# Fitting a nanobody to a leucine-rich repeat protein

The target is a leucine-rich repeat protein from Candidatus Uhrbacteria.

Target sequence: MSGEEQREVENETFWSRQRYIEWAESFGKDESWIDKTFEFQDDGTTIVNGSLYLNETGIKQLPVGLIEIKGSLEISYNPFFKFNGYPKKVEKLFSCSYSDLSSLEGMPKEVGRHIFLQNNKIRSLDGLPDKVIGKLVLSHNQLENLDGISKEISGDLSLTGNNQLTSLEALKGVKISGDLWLRDIPATTIPEGIQIEGDIYIREYQTTLSIDVKKKGYQVKIF

Starting nanobody, numbered sequentially rather than by an antibody scheme: EVQVVESGGGLVQPGGSLRLSCAASGFSSSLRDEAVAWYRQAPGNQHERVAIITRKGLISYPDSVKGRFTISRDNAKNTGYLQMNSLKSEDTAVYYCARPFGRPGSPEARDYWGQGTQVTVSS

This is the structural model for those sequences.
Amino acid sequence: MSGEEQREVENETFWSRQRYIEWAESFGKDESWIDKTFEFQDDGTTIVNGSLYLNETGIKQLPVGLIEIKGSLEISYNPFFKFNGYPKKVEKLFSCSYSDLSSLEGMPKEVGRHIFLQNNKIRSLDGLPDKVIGKLVLSHNQLENLDGISKEISGDLSLTGNNQLTSLEALKGVKISGDLWLRDIPATTIPEGIQIEGDIYIREYQTTLSIDVKKKGYQVKIF
Amino acid sequence: EVQVVESGGGLVQPGGSLRLSCAASGFSSSLRDEAVAWYRQAPGNQHERVAIITRKGLISYPDSVKGRFTISRDNAKNTGYLQMNSLKSEDTAVYYCARPFGRPGSPEARDYWGQGTQVTVSS
């Protein structure tokens, strides 16, 4: 492909109003729902002035050109869903659990509250916002390390059940305002320098990790 | 305490069938119709989801088991099922049932997993 053709292929055209309608019809909504839900802008983009609840709809993507959701975005239980760079901003809670995500590239870069991404196939954290205002739930994914983890998390961080997560080194210098859940992971060491306000939760059988966490002076809860 | 118990595993020859059950207790009645997902893990591998039925009844399977596995549930008994037909040696794994507690996207949501049930497919 020539450089011009490659750039044109990488520049997606915003969805037309008709394409929004066809997409909505795939999960039982119609033109009236589109008109009530989406505010079409002069530049071809859209905004949702409230929340968008599309759990269990079977959607595989969101509209190209949907730039902002003023409320929450809930798109959990949509197997084989993929991010496409839209929306850019979610003012409140963002949830995309149980959806076979393998990549976070193209997820919203601005999220105003909790981020729920549990029970996916996530192997890389590239695409996460640098700061999460609330909980960050990454339980039951396929992480081997935490490269790309947000530097500030204003609530709990859950990494429970990442059963090949052997390295926690990327947590060095990370600020966590809530609890850190490390249950059912294979890592045996934790870095110094995690700025955590809450407790670190570990299962009783994770004895090597528990010893290291205690040795480094963190507050630990063992079940 | 919420408890999830898988059962129905065992030794079976290639081409055979097994039916797994996922009994859950300690859940409130308002969670009986929540999603049920089945995962499997062979030694040295990542967990692989092999079936899901969502609260609204959306069912999905990966290509590796599509057409051979069937998920179902009995919401009154808070029990999920996985019917596995035409079993192959590569289906050998520990099978886990995952049950959510609370609505997806809720700050209070939890996922509960059982201890697993072994399925061995061997000639």
């Amino acid at each position: 492909m020539s450089g011009e053709e490659q750039r044109e292929v990488e520049n997606e055209t915003f969805w037309s109003r008709q394409r929004y309608i066809e997409w909505a019809e795939s999960f039982g909504k119609d033109e009236s729902w589109i008109d009530k839900t989406f505010e079409f802008q002069d530049d071809g983009t859209t905004i949702v002035n409230g929340s968008l609840y599309l759990n269990e709809t079977g959607i595989k993507q969101l509209p190209v050109g949907l730039i902002e959701i003023k409320g929450s975005l809930e798109i959990s239980y949509n197997p084989f869903f993929k991010f496409n760079g839209y929306p850019k901003k979610v003012e409140k809670l963002f949830s995309c659990s149980y959806s076979d995500l393998s990549s976070l590239e193209g997820m919203p870069k601005e999220v105003g509250r909790h981020i729920f991404l549990q029970n996916n196939k996530i192997r890389s954290l590239d695409g996460l916002p640098d700061k999460v205002i609330g909980k960050l739930v990454l339980s039951h994914n396929q992480l081997e390390n935490l490269d790309g983890i947000s530097k500030e998390i204003s609530g709990d961080l859950s990494l429970t059940g990442n059963n090949q997560l052997t390295s926690l080194e990327a947590l060095k210098g990370v600020k966590i305002s809530g609890d850190l859940w490390l249950r059912d992971i294979p890592a045996t060491t934790i870095p110094e320098g995690i700025q955590i306000e809450g407790d670190i939760y570990i299962r009783e059988y994770q004895t090597t990790l528990s010893i290291d966490v205690k040795k480094k002076g963190y507050q630990v809860k063992i079940f | 305490e919420v408890q999830v118990v898988e059962s129905g595993g065992g030794l079976v020859q290639p081409g055979g069938s097994l039916r797994l059950s996922c009994a859950a207790s300690g859940f409130s009645s308002s969670l009986r119709d929540e999603a049920v997902a089945w995962y499997r893990q062979a030694p040295g591998n990542q967990h692989e989801r092999v079936a899901i039925i969502t609260r609204k009844g959306l069912i999905s399977y990966p290509d590796s088991v599509k057409g051979r596995f069937t998920i179902s549930r009995d919401n009154a008994k808070n029990t999920g099922y996985l019917q596995m037909n035409s079993l192959k040696s590569e289906d050998t794994a520990v099978y886990y049932c995952a049950r959510p507690f609370g609505r997806p996207g809720s700050p209070e949501a939890r996922d509960y997993w059982g201890q697993g049930t072994q399925v061995t497919v061997s000639s």

Nothing here has been assayed: all structures and effects on binding are a model's predictions.

## CDR2 and the start of CDR3

Problem: How does the Lys56→Tyr/Ala98→Tyr mutant fare against the starting nanobody, our first reference?

Solution: It is predicted to fare worse. Binder Lys56 originally packs and hydrogen-bonds with target Glu56, while binder Ala98 grazes target Tyr98. The mutant cannot be placed reliably, perhaps because either new ring crowds the interface. The reference stays, as only improvements carry forward.

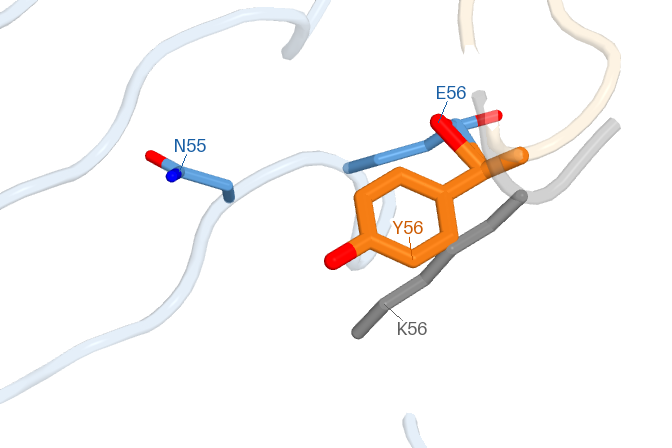
Lys56→Tyr, with the old side chain gray, the new one orange, and target Asn55 and Glu56 blue. Each close-up shows one of several predicted models, with close polar atoms joined by dashes; some don't hold up in repeat predictions, and the text doesn't count them.

Problem: How does Pro100→Ala alter the interaction?

Solution: The predicted interaction is greatly enhanced, and this mutant becomes the reference. Proline only brushes target Tyr77, whereas alanine rests against target Tyr98. Binder Asp111 gains a hydrogen bond to target Gln118, and binder Leu58 meets target Pro79. Removing proline's rigid ring may let the loop settle.

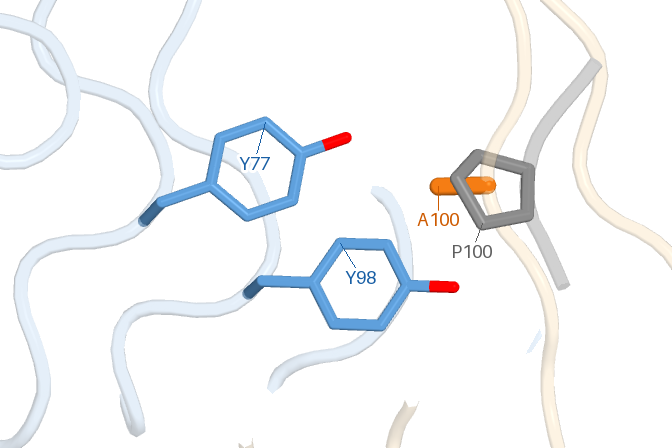
Pro100→Ala beside target Tyr77 and Tyr98.

## The middle of CDR3

Problem: What does Gly105→Leu do to binding?

Solution: It sharply weakens predicted binding. Glycine skims target Leu93, Ser95 and Phe116; with leucine, no dependable complex emerges. The loop may need glycine's small size or backbone freedom.

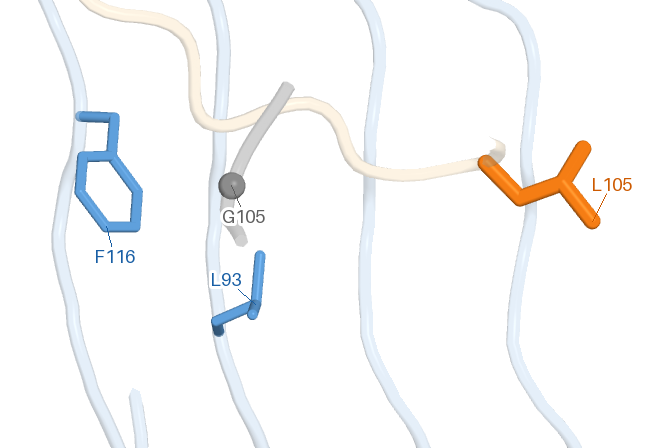
Gly105→Leu overlaid on the earlier pose, with target Leu93 and Phe116.

Problem: Should Pro104→His be avoided?

Solution: Yes, modelled binding drops. Proline lies against target Asn55, Ser76 and Tyr77, but histidine finds no lasting partner, and binder Asp111 loses its bond to target Gln118. New packing by binder Pro107 and Glu108 apparently cannot compensate.

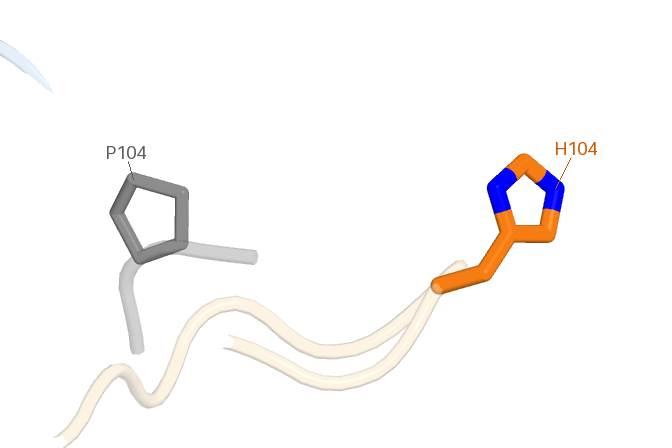
Pro104→His, with the old binder overlaid on the new pose.

Problem: How does Arg99→Met/Pro104→Ser compare with the reference?

Solution: It fares far worse in the prediction. Binder Arg99 hardly meets target Tyr98, so losing the more closely packed Pro104 is a plausible cause. However, the mutant's placement is uncertain, and either replacement could be responsible.

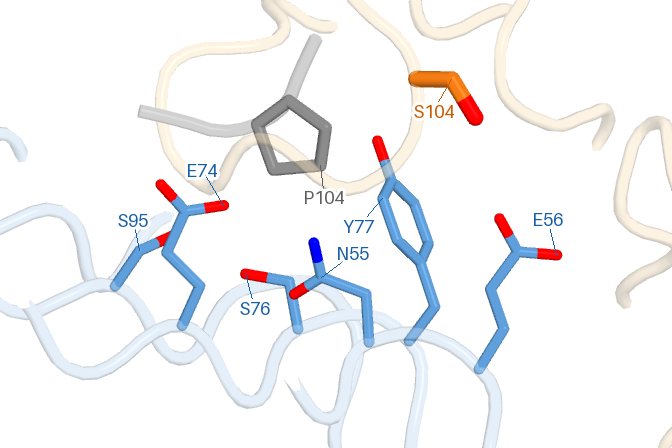
Pro104→Ser on the earlier pose, near target Asn55, Ser76 and Tyr77.

## Around target Tyr98, Gln118 and Glu56

Problem: How does Glu34→Asp/Asp111→Glu change the interaction?

Solution: The computed interaction is greatly diminished. In the reference, binder Glu34 sits near the like-charged target Glu56, and binder Asp111 hydrogen-bonds to target Tyr98 and Gln118. The mutant keeps both charges yet finds no clear fit, suggesting that side-chain length matters.

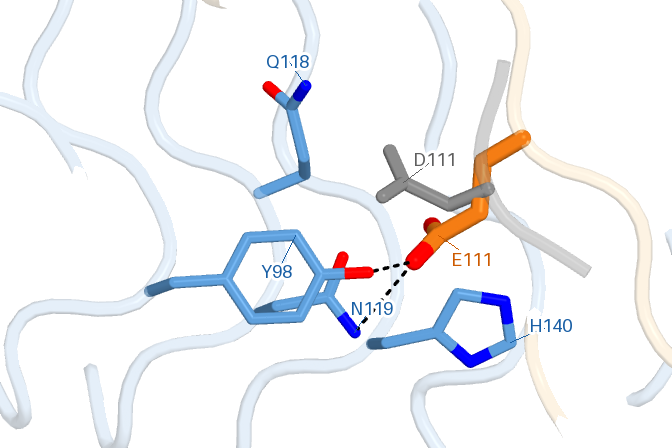
Asp111→Glu among target Tyr98, Gln118, Asn119 and His140.

Problem: What happens to binding with Arg55→Gln/Asp111→Gly?

Solution: It is expected to weaken severely. Binder Arg55 only grazes target Glu56, whereas glycine removes the Asp111 side chain that engages target Tyr98 and Gln118. That loss may explain why no reliable arrangement appears, though it is not tested alone.

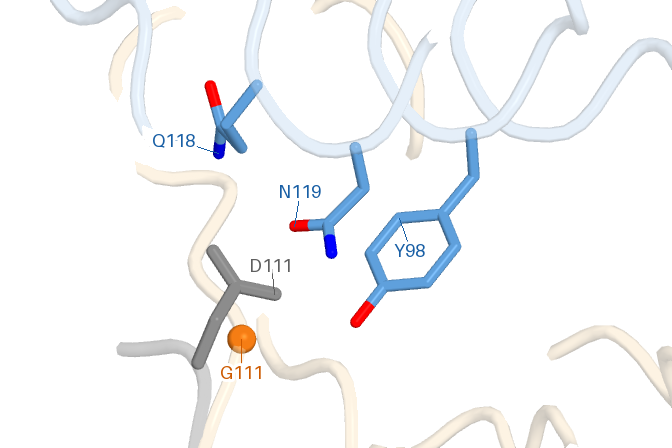
Asp111→Gly on the earlier pose, with target Tyr98, Gln118 and Asn119.

Problem: Should we avoid Ala100→Ser/Asp111→Pro?

Solution: Yes, predicted binding falls steeply. Both original residues press against target Tyr98, and the mutant has no settled position. Serine adds polarity to a packing site, while proline removes a carboxylate and constrains the backbone; either could hurt.

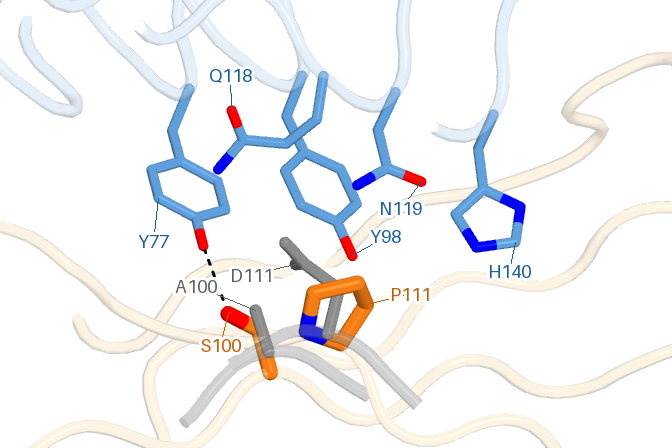
Ala100→Ser/Asp111→Pro with target Tyr77, Tyr98 and Gln118.

Problem: How does Thr54→Gly/Ala109→Phe fare against the reference?

Solution: It is predicted to fare far better and becomes the reference. Glycine gives up threonine's hydrogen bond to target Glu56, but the backbones of binder Gly57 and Leu58 now bond to that glutamate, and binder Lys56 reaches the backbone of target Asn55. CDR2 may be nestling closer. Meanwhile, binder Phe109 leans on target Gln118, where alanine had no stable contact. The two contributions cannot be separated.

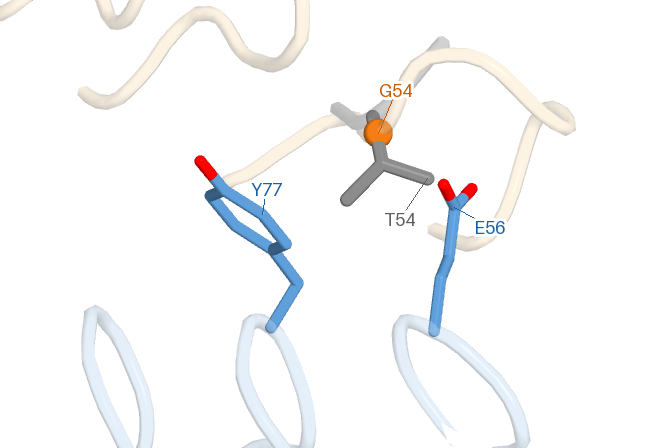
Thr54→Gly beside target Glu56 and Tyr77.

Problem: How does Leu31→Ser/Ala35→Val/Ile52→Gln alter the interaction?

Solution: The modelled interaction is enhanced, and all three replacements enter the reference. Valine extends alanine's packing on target Tyr77 to target Tyr98. Glutamine keeps isoleucine's contact with that Tyr98, and its amide adds a hydrogen bond to the tyrosine's backbone. Binder position 31 has no persistent contact either way, so the other two seem likelier contributors.

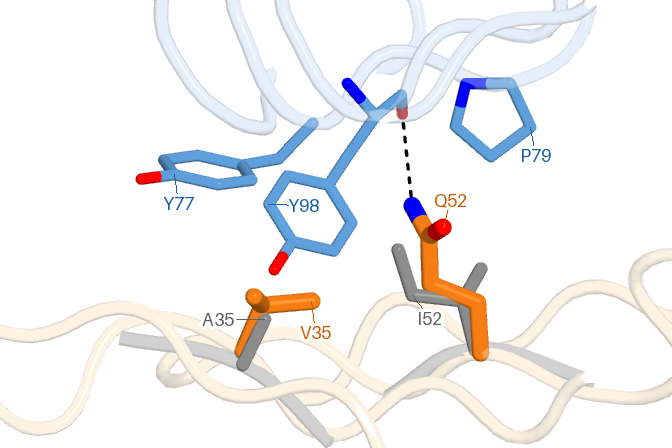
Ala35→Val/Ile52→Gln with target Tyr77, Pro79 and Tyr98.

Problem: What does Gly54→Arg/Ala98→Trp/Gly105→Leu do to binding?

Solution: It greatly weakens computed binding. The nanobody docks differently: its positions 54 and 98 lose touch with target Glu56 and Tyr98, while its Leu105 meets target Trp181 and makes a backbone hydrogen bond to target Gln118. The original fit probably cannot accommodate so much bulk.

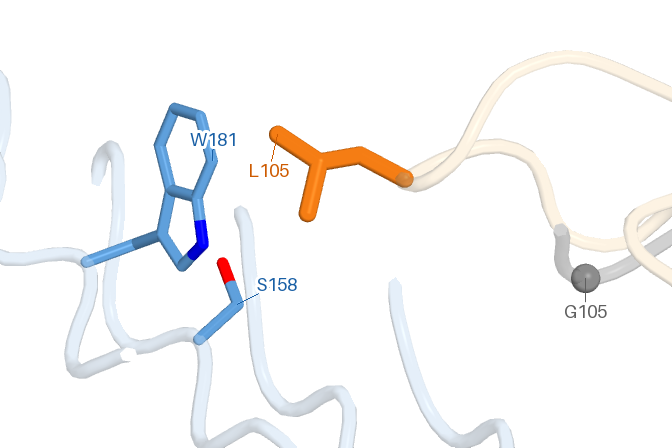
Gly105→Leu near target Ser158 and Trp181, with the old binder overlaid on the new pose.

Problem: Is Arg55→His/Asp111→Gln one to avoid?

Solution: Yes, expected binding drops sharply. In the reference, binder Arg55 bonds through its backbone to target Glu56, and binder Asp111 bonds to target Tyr98, Gln118 and Asn119. The longer, neutral glutamine may not sustain that network, but the mutant yields no trustworthy structure to check.

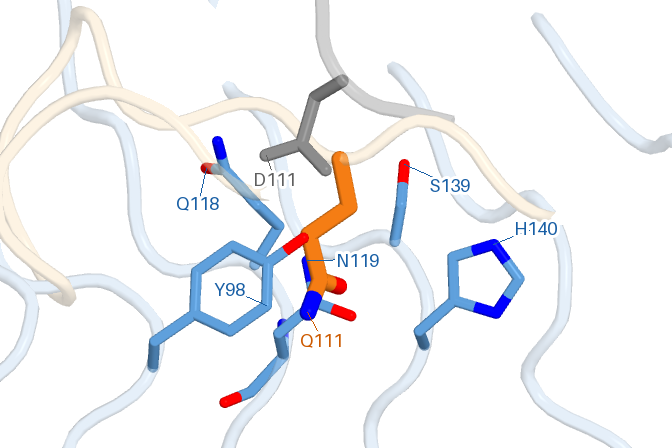
Asp111→Gln on the earlier pose, with target Tyr98, Gln118 and Asn119.

## CDR3 and CDR2 around target Tyr77 and Glu74

Problem: How does Gly54→Arg/Pro104→Leu compare with the reference?

Solution: It fares much worse in the model. Binder Gly54 lightly touches target Glu56, and Pro104 in this reference rests on target Phe116. Both replacements add bulk and change backbone preferences, which may be why no convincing complex forms.

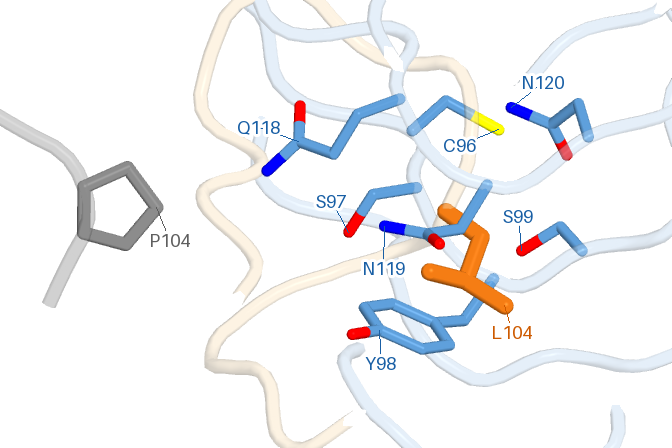
Pro104→Leu on the earlier pose, near target Tyr98, Gln118 and Asn119.

Problem: How does Ala100→Ile affect the interaction?

Solution: The predicted interaction is severely diminished. Alanine fits against target Tyr77 and Tyr98, while the isoleucine mutant cannot be positioned with confidence. Given that proline is also inferior here, the space probably suits only a small side chain.

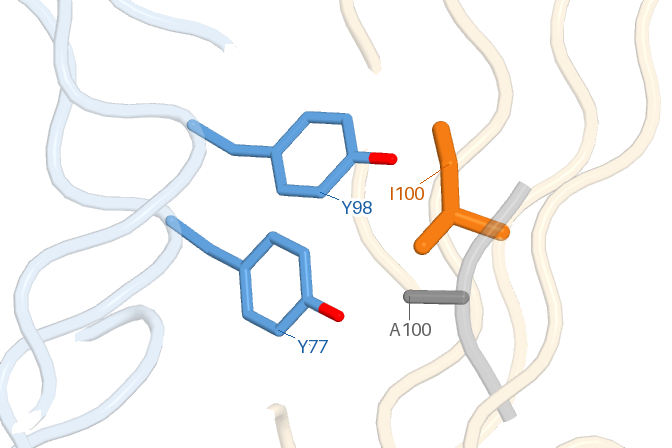
Ala100→Ile beside target Tyr77 and Tyr98.

Problem: What does Gly54→Asn/Arg103→Val do to binding?

Solution: It weakens modelled binding by a wide margin. Binder Arg103 packs against target Tyr53 and forms a salt bridge with target Glu74, which valine cannot make. Asparagine might also disturb CDR2 near target Glu56. The mutant's own contacts remain unresolved.

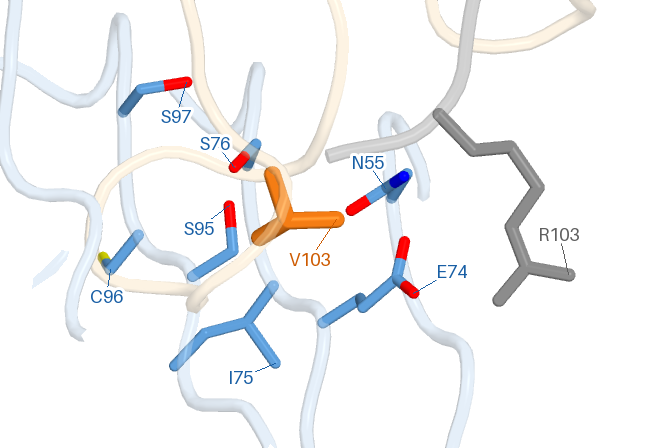
Arg103→Val on the earlier pose, near target Glu74, Ser76 and Ser95.

Problem: Should Ser60→Gly/Arg103→Glu be avoided?

Solution: Yes, computed binding plunges. Glycine loses serine's contact with target Pro79, and glutamate loses arginine's hold on target Tyr53 and Glu74, plausibly through charge repulsion. Framework hydrogen bonds to target Gln142, Asn163 and Gln164 disappear too.

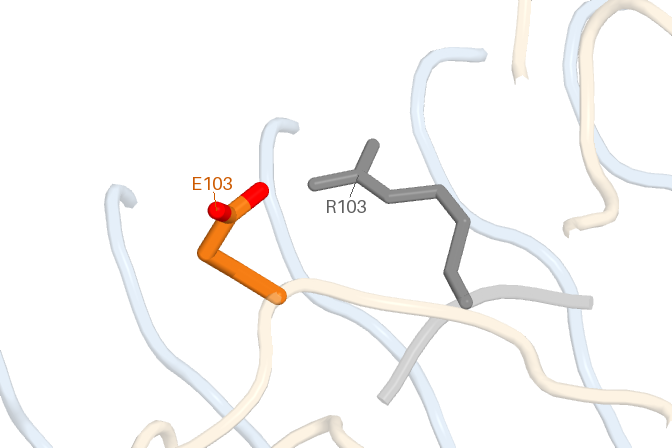
Arg103→Glu, with the old binder overlaid on the new pose.

Problem: How does Arg103→Tyr fare against the reference?

Solution: It is predicted to fare far worse, with no well-defined complex. Tyrosine offers bulk for packing but no positive charge for target Glu74. This lone replacement supports the inference that the salt bridge matters.

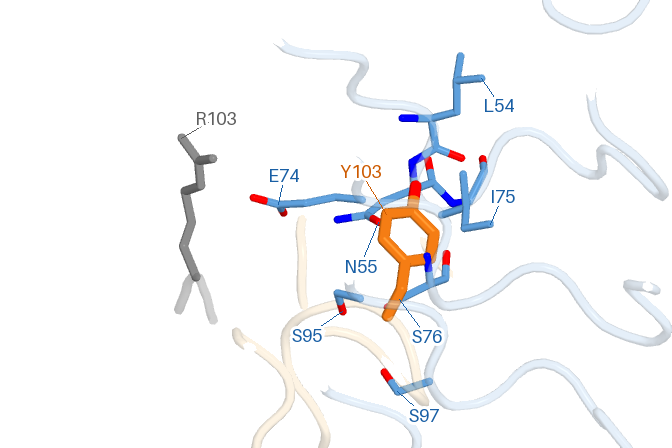
Arg103→Tyr on the earlier pose, near target Asn55, Glu74 and Ser76.

## The whole interface

The best design carries Leu31→Ser/Ala35→Val/Ile52→Gln/Thr54→Gly/Pro100→Ala/Ala109→Phe. Its interface is confidently modelled, and its predicted binding is far better than the starting nanobody's.

Final sequence: EVQVVESGGGLVQPGGSLRLSCAASGFSSSSRDEVVAWYRQAPGNQHERVAQIGRKGLISYPDSVKGRFTISRDNAKNTGYLQMNSLKSEDTAVYYCARAFGRPGSPEFRDYWGQGTQVTVSS

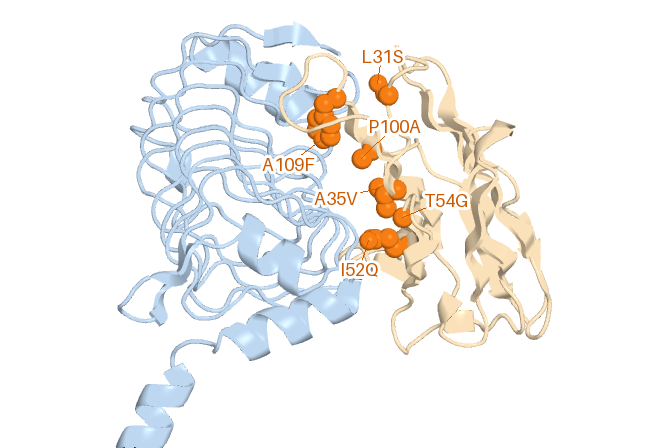
The final complex, with the target pale blue, the binder pale orange, and side chains that differ from the start as orange spheres.

The predictions favor compact nonpolar side chains against target Tyr77 and Tyr98: binder Val35, Ala98 and especially Ala100, with Gln52 bonding to the target backbone. They favor binder Arg103 for pairing with target Glu74. Binder Asp111 appears suited to hydrogen bonding around target Gln118, and binder Gly54 to letting the CDR2 backbone engage target Glu56, although neither position is varied alone. Binder Phe109 arrives alongside Gly54 but has no steady contact in the final model.

The unchanged framework supplies further contacts, including a salt bridge from binder Arg49 to target Asp100. Within the binder's loops, the predictions favor keeping Pro104 and Gly105, and avoiding bulk at positions 54, 98 and 100, loss of the positive charge at 103, or replacement of the short carboxylate at 111.